Swapping side chains on a minibinder for a DUF664 protein

The binder covers a mostly helical patch on a DUF664 domain-containing protein from Actinomycetes. One target helix presents valine, arginine, alanines and histidine, and a nearby loop adds proline and tryptophan. Every structure and binding outcome here is a computer prediction, with nothing measured in the lab.

Target sequence: MPAHVPSLNSEGPQLAAYINQQLDGIANAAYGLTEKQAHAAPTASSLSIAALINHTTQATASWLDRVEAAPGEPADKPASVREAAARHAAEWSPQRSLAELIEALRALQTRVSAIGDRVDVTTAVPVPSDAPWWPKDTESWQVRWVLMHLIEEIARHAGHADIVRESIDGATMYELLAGAEGWPETDWLKPWPGPRSSMSP

Starting binder, 77 residues: SEDPEELYDLFRAVFNILRSDDDDDEEKLIKIAMYMVRNYSQSFIEKKYKEFGEENNDDFVEEAANIIRYMRSQIFG

In silico complex, binder last:
């Protein structure tokens, strides 16, 4: 995705493009990392790049399941809040390789684009009535609300990923974007040059 | 800090939930988790988990912490 999302003529594709830009941001924070670096928690928090990728991918997929089932409910729901909480905790401790995590994120982005091209953004998405943390006076969201919420959530985690990456090796967001997308070097932006201890190809 | 009045309010709320005759264990955990999410910061909750659960390897406290984390994820992302 380019640094700015293109201006599009319809809301579904436009919101999907913003979601995918923010997913690119999380993936770019992983650019050039080793497995050990991706799973490190180098800040005061327990966050790692690998955990951020896995949680964000799984959380987004869950919201998209709600969108695809709308105006019905998704078929595959956890049996209880305890089961849902256990699944959520596991999302933050991924056992998968960085390559597998990135592959899943890229597959999710294809799904995001396909949904954005198809949805009616006004379709009602049921709010789970058995979840006490949602406001009782809201029976449904619109699809546009869900897509805007995804932009919000993923952008926050992209910011987390940027800070985690800086704590690993000092690399910053625009260097990583330029490196990952193969941008030419300019006077004011140098693509990330690679690990300090390795030779450039 | 440990404000005595804040700790009293917490113990009172938790005790009232636990003594309910109508709720099963899961319902009680959900109600305690909702109270904690509504009234305390994530950093306070994580600090208490470290002080009481992590050191003692207490499965109930770990499960409650996981429920709180899940609820925040559903509300805030």
């Amino acid at each position: 995705m380019p640094a700015h999302v293109p201006s599009l003529n319809s809301e579904g594709p436009q919101l999907a493009a913003y979601i995918n830009q923010q997913l690119d941001g999380i993936a770019n924070a992983a650019y050039g990392l080793t497995e050990k670096q991706a799973h490190a928690a180098p800040t005061a928090s327990s966050l790692s790049i690998a955990a951020l990728i896995n949680h964000t991918t799984q959380a987004t997929a869950s919201w998209l399941d709600r969108v695809e089932a709308a105006p019905g409910e998704p078929a595959d729901k956890p049996a209880s809040v305890r089961e849902a909480a256990a699944r959520h905790a596991a999302e933050w401790s991924p056992q998968r390789s960085l390559a597998e995590l990135i592959e899943a994120l890229r597959a999710l982005q294809t799904r995001v684009s396909a949904i954005g091209d198809r949805v009616d953004v006004t379709t009602a998405v049921p709010v789970p009535s058995d979840a006490p943390w949602w406001p009782k006076d809201t029976e449904s969201w619109q699809v546009r609300w869900v897509l805007m919420h995804l932009i919000e959530e993923i952008a926050r985690h992209a910011g987390h990923a940027d800070i985690v990456r800086e704590s690993i090796d000092g690399a910053t967001m625009y260097e990583l974007l330029a490196g990952a997308e193969g941008w030419p070097e300019t006077d004011w932006l140098k693509p990330w040059p690679g690990p300090r201890s390795s030779m450039s190809p | 800090s440990e404000d005595p009045e804040e700790l009293y309010d917490l113990f009172r709320a938790v005790f009232n939930i636990l003594r309910s005759d109508d709720d099963d264990d899961e319902e009680k955990l959900i109600k305690i988790a909702m109270y904690m999410v509504r009234n305390y910061s994530q950093s306070f909750i994580e600090k208490k988990y470290k002080e009481f659960g992590e050191e003692n390897n207490d499965d109930f406290v770990e499960e409650a912490a996981n429920i709180i984390r899940y609820m925040r994820s559903q509300i805030f992302g």

At the start, helix 2 of the binder lies against the target's Val81, Arg82, Pro132 and Trp133. Helix 4 runs along the target from Val81 to His88 and also meets Trp133. Each variant makes one swap in the working design, meaning the best design so far, and is compared with it.

1. Does the M34P variant retain, exceed or fall short of the starting design's binding? Prediction: it falls short. Met34, in binder helix 2, rests on the target's Pro132 and Trp133, and with proline there the complex has no reliable modelled arrangement. Proline is shorter and lacks the backbone NH that a helix uses for hydrogen bonding, so it probably disturbs both packing and helix.

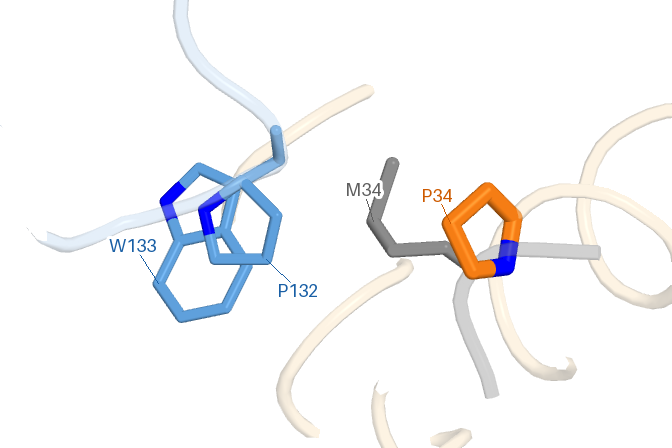
M34P, with the old side chain in gray, the new one in orange, and the target's Pro132 and Trp133 in blue. Throughout, dashed lines are the polar contacts of just the one model drawn; a bond that most other predictions lack is treated as absent in the text.

2. Is the E26Y variant a stronger binder? Prediction: yes, stronger. Glu26, in binder helix 2, hydrogen-bonds to the backbone of target Val81 and leans on Arg82. Tyrosine keeps the Arg82 contact and hydrogen-bonds to that residue instead. The binder's Leu18 and Asp21 also engage the arginine, by packing and a salt bridge respectively, while its Glu63 and Ile75 lose some packing. Enclosing the arginine more fully may explain the gain, and E26Y joins the working design.

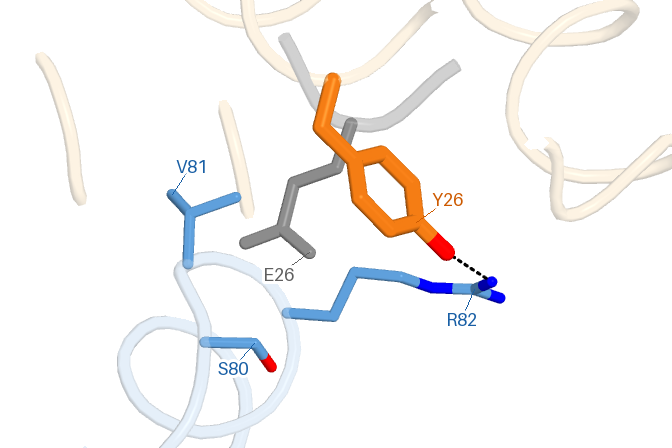
E26Y beside the target's Ser80, Val81 and Arg82.

3. Is the E63A variant affinity-enhancing, affinity-reducing or neutral? Prediction: strongly affinity-reducing. Glu63, in binder helix 4, forms a salt bridge with target Arg82. Alanine has neither the charge nor the reach to do so, which is the likely reason this variant cannot be placed on the target with any certainty.

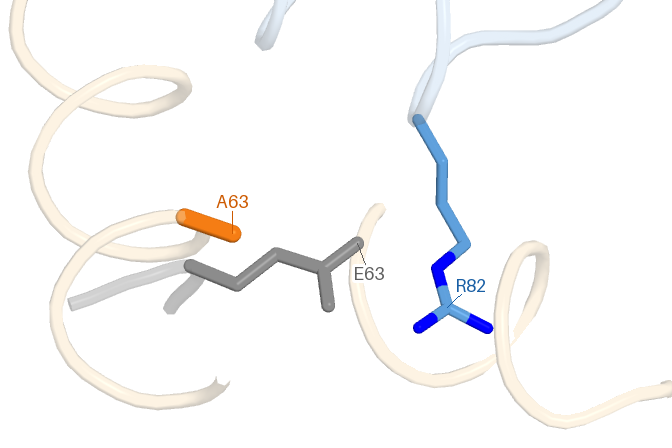
E63A laid onto the earlier design's pose, with target Arg82.

4. How does the G77Y variant compare with the working design in binding? Prediction: it roughly matches it. The binder's last residue, Gly77, only grazes target Glu153. Tyrosine lies against the target's Glu153, Arg156 and His157, hydrogen-bonds to Arg156 and makes a backbone hydrogen bond to His149. The added contacts do not explain the flat result, and the swap is set aside.

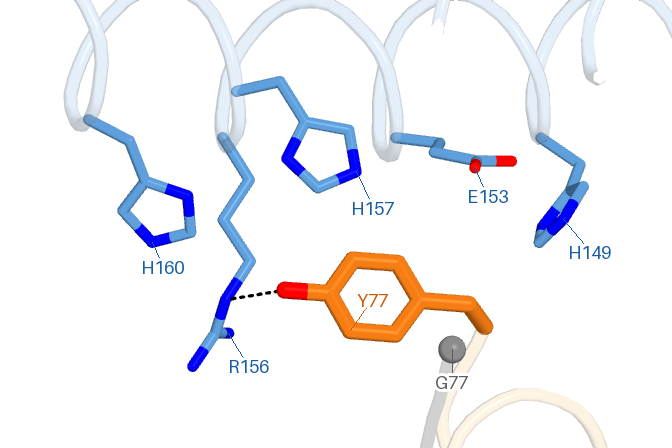
G77Y among the target's His149, Glu153, Arg156, His157 and His160.

5. Does the R69L variant bind more strongly? Prediction: no, it is a weaker binder. Position 69, in binder helix 4, only brushes target His88 as either arginine or leucine, so the contacts offer no explanation. The working design keeps its arginine.

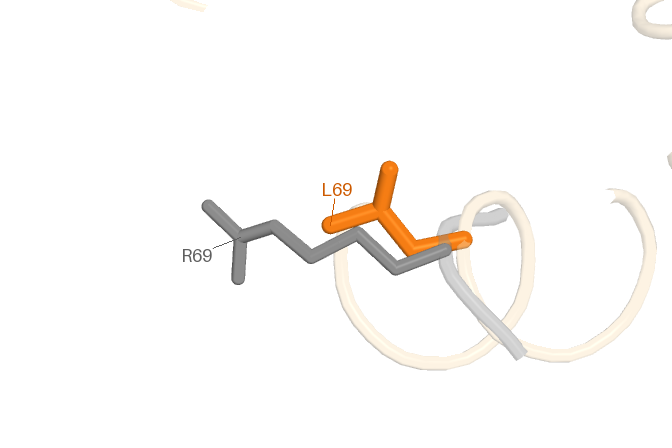
R69L, with no target residue close enough to draw.

6. Does the Y70L variant enhance affinity, reduce it or leave it alone? Prediction: it reduces it sharply. Tyr70, in binder helix 4, spreads across the target's Val81, Ala84, Ala85 and His88, whereas the leucine variant yields no trustworthy pose. Small alanines leave room on a helix for a broad, flat ring, and leucine probably cannot cover the same area.

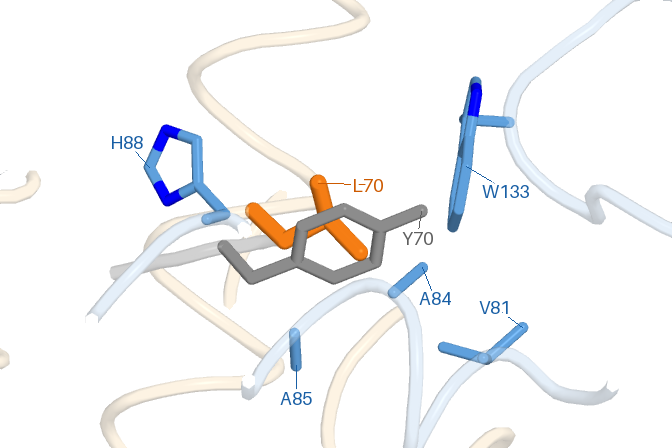
Y70L with the target's Val81, Ala84, Ala85, His88 and Trp133.

7. Does the S73H variant retain, exceed or fall short of the working design's binding? Prediction: it exceeds it. Ser73, in binder helix 4, both touches and hydrogen-bonds to target His88. Histidine gives up that bond but keeps the packing, and the binder's Tyr26 gains contact with target Ser80. A ring may offer the target histidine a better surface than a small serine does. S73H is carried forward.

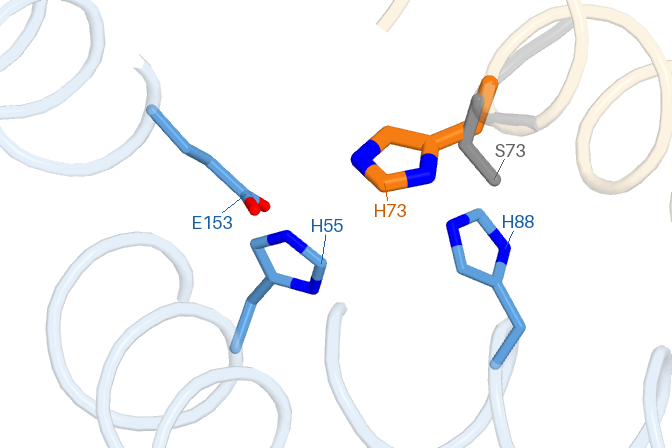
S73H near the target's His55, His88 and Glu153.

8. Is the D23P variant a tighter binder? Prediction: yes, tighter. Neither aspartate nor proline at binder position 23 makes lasting contact with the target, although the binder's Ile30 now reaches target Trp133. The effect seems indirect. This position sits at the beginning of helix 2, where proline's rigid backbone can steady a helix, unlike a proline placed midway along it. The working design takes on D23P.

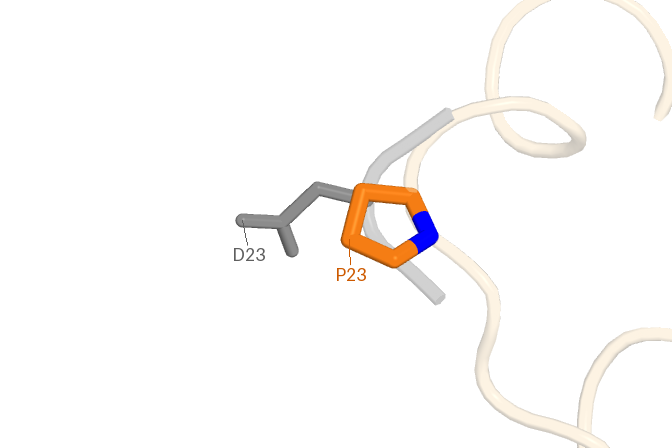
D23P, with no target residue near enough to show.

9. Is the L18F variant affinity-enhancing, affinity-reducing or neutral? Prediction: affinity-reducing, by a wide margin. Leu18, in binder helix 1, sits against target Arg82 and makes a backbone hydrogen bond to it. Phenylalanine still touches the arginine but loses the bond. The binder's Tyr26 also loses its packing with target Ser80 and Arg82, and its Ile30 leaves target Val81, suggesting that the bulkier ring pushes this cluster apart.

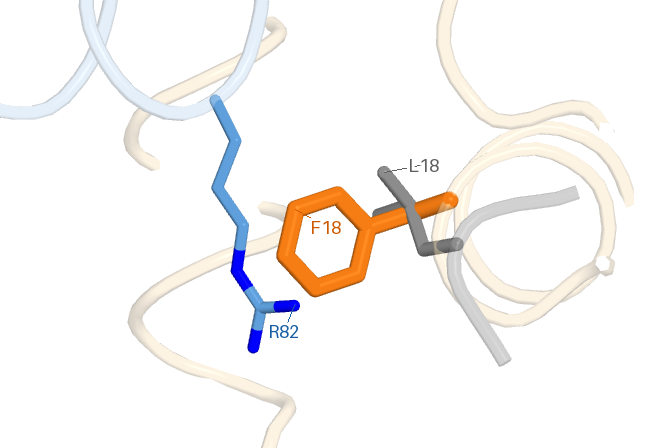
L18F next to target Arg82.

10. Does the I30V variant keep up with the working design's binding, beat it or trail it? Prediction: it keeps up. In binder helix 2, both isoleucine and valine nestle against the target's Val81, Pro132 and Trp133. Valine is one carbon smaller but also branches next to the backbone, which seems to preserve the fit. With no clear gain, Ile30 stays.

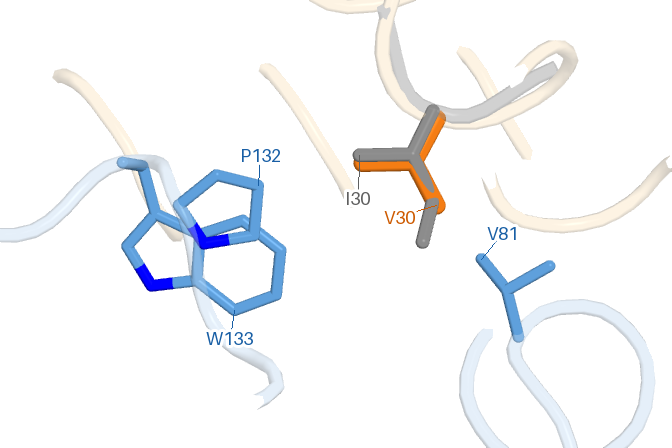
I30V with the target's Val81, Pro132 and Trp133.

11. Is the I67R variant a stronger binder? Prediction: no, it is far weaker. Ile67, in binder helix 4, covers target Ala85, and no dependable bound structure emerges once it becomes arginine. A long, positive side chain is probably a poor match for a nonpolar spot so close to the target's own Arg82.

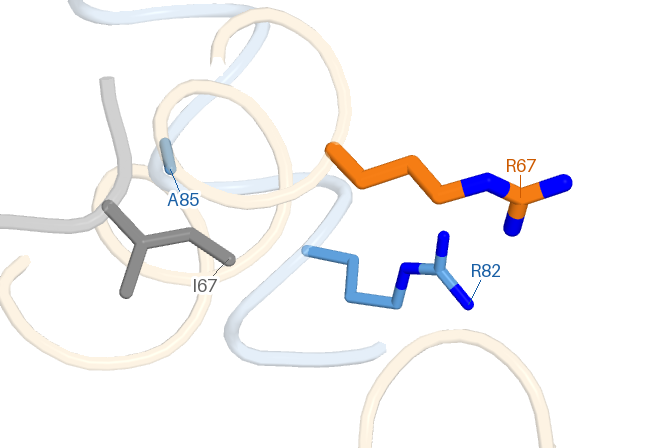
I67R laid onto the earlier design's pose, with target Arg82 and Ala85.

12. Does the E63M variant raise affinity, lower it or make no difference? Prediction: it lowers it greatly. Methionine at binder position 63 can lie against target Arg82 but cannot replace glutamate's salt bridge. The binder's Leu18 and Tyr26 lose their packing with that arginine, and Tyr26 also leaves target Ser80. Together with E63A, this suggests that the position needs its negative charge and that length alone is not enough.

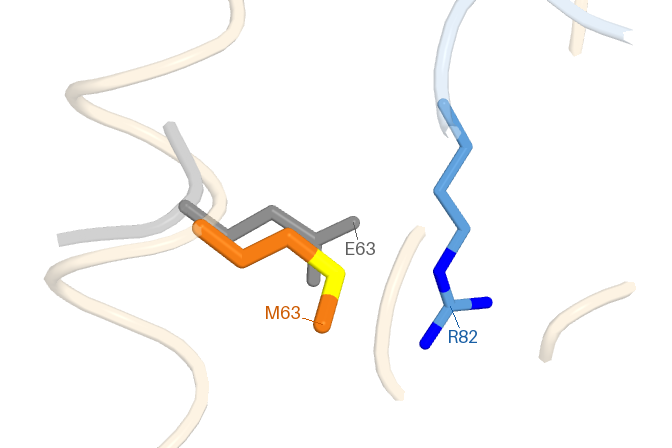
E63M facing target Arg82.

13. Does the G77Y variant, now made with S73H and D23P in place, retain, exceed or fall short of the working design's binding? Prediction: it exceeds it. The binder's Gly77 has no consistent contact here, while tyrosine settles against the target's Glu153, Arg156 and His157 and makes a backbone hydrogen bond to His149. These contacts resemble those of variant 4, so they do not explain the different outcome. One or both intervening swaps may help position the binder's tail. This time G77Y is kept.

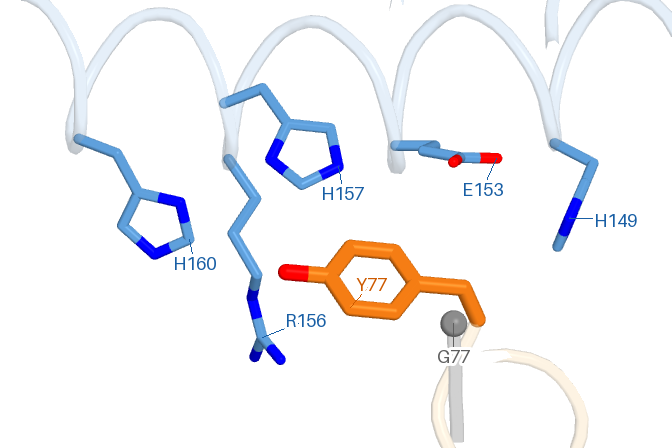
G77Y beside the target's His149, Glu153, Arg156, His157 and His160.

14. Does the I30L variant bind more tightly? Prediction: no, much more weakly. Leucine at binder position 30 still meets the target's Pro132 and Trp133 but loses Val81. Nearby, the binder's Asp21 loses its salt bridge and its Tyr26 slips off target Ser80 and Arg82. New hydrogen bonds from binder Asp24 and Tyr26 to the backbone of target Val81 apparently do not compensate. Since valine is tolerated, the likely problem is shape: leucine branches one carbon farther from the backbone.

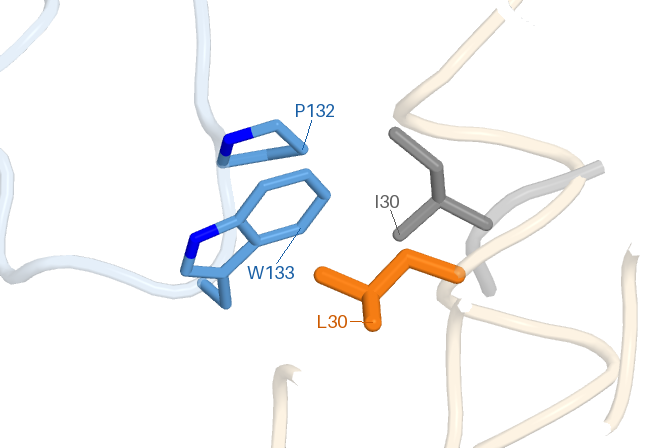
I30L, with the old binder laid onto the new pose, beside target Pro132 and Trp133.

15. Is the D21G variant affinity-enhancing, affinity-reducing or neutral? Prediction: about neutral. Asp21, in a binder loop, forms a salt bridge with target Arg82, which glycine hardly reaches. The binder's Tyr26 gains a hydrogen bond to the same arginine, perhaps offsetting the loss. The working design keeps Asp21.

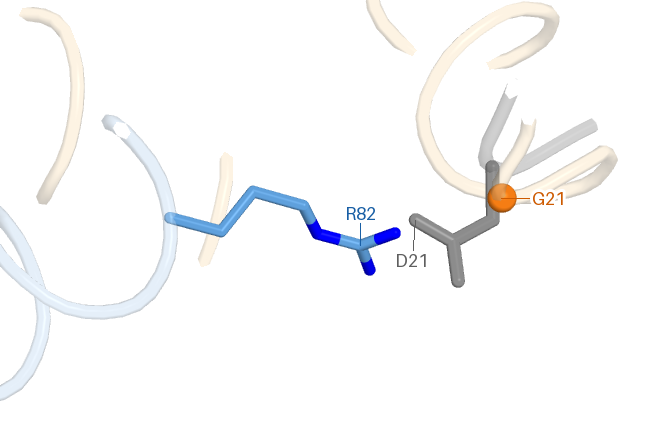
D21G near target Arg82.

16. Is the Q74E variant a stronger binder? Prediction: no, it binds about as well. Gln74, in binder helix 4, rests against target Trp133. The similarly shaped glutamate does too, and adds a hydrogen bond to it. The cost of partly shielding a charge from water may cancel that benefit, and the swap is not adopted.

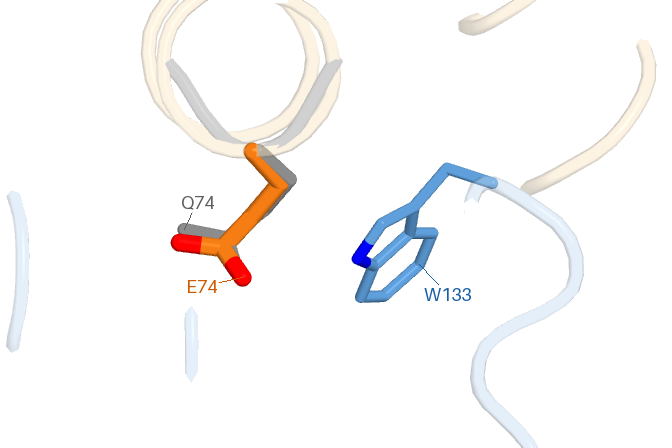
Q74E alongside target Trp133.

The best design overall carries D23P, E26Y, S73H and G77Y. It is predicted to bind far better than the starting design, and its interface is modelled with confidence.

Final binder: SEDPEELYDLFRAVFNILRSDDPDDYEKLIKIAMYMVRNYSQSFIEKKYKEFGEENNDDFVEEAANIIRYMRHQIFY

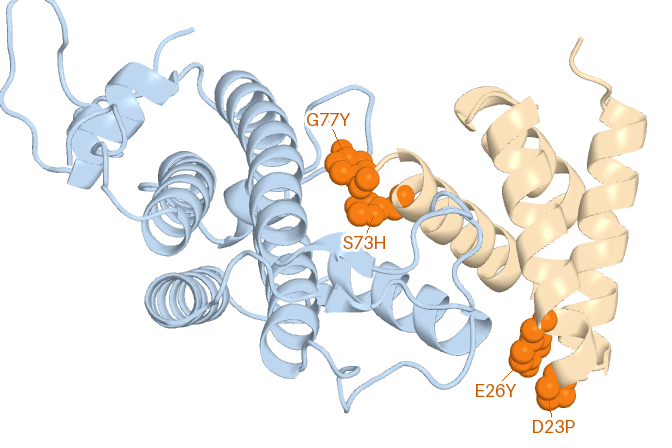
The whole final complex, with the target in pale blue, the binder in pale orange and the side chains that differ from the start as orange spheres.

The predictions favor a binder that surrounds the target's Arg82, with a negative charge at binder position 63, leucine at 18 and tyrosine at 26. The second salt bridge, from binder Asp21, appears dispensable. Along the same target helix, they favor the binder's nonpolar Ile67 and the broad ring of its Tyr70 over the alanines. Binder position 30 is best served by isoleucine or valine, spanning the target's Val81, Pro132 and Trp133, with binder Met34 also covering that loop.

Toward the binder's end, the predictions favor histidine at 73, which in the final model lies against target His55 and His88 and hydrogen-bonds to His55 and Glu153. Tyrosine at binder position 77 extends the interface, though its predicted benefit appears only in the design carrying S73H and D23P. Proline suits the start of binder helix 2 but is disfavored at 34. The other binder swaps to avoid, by these predictions, are an uncharged residue at 63, arginine at 67, phenylalanine at 18, and leucine at 30, 69 or 70.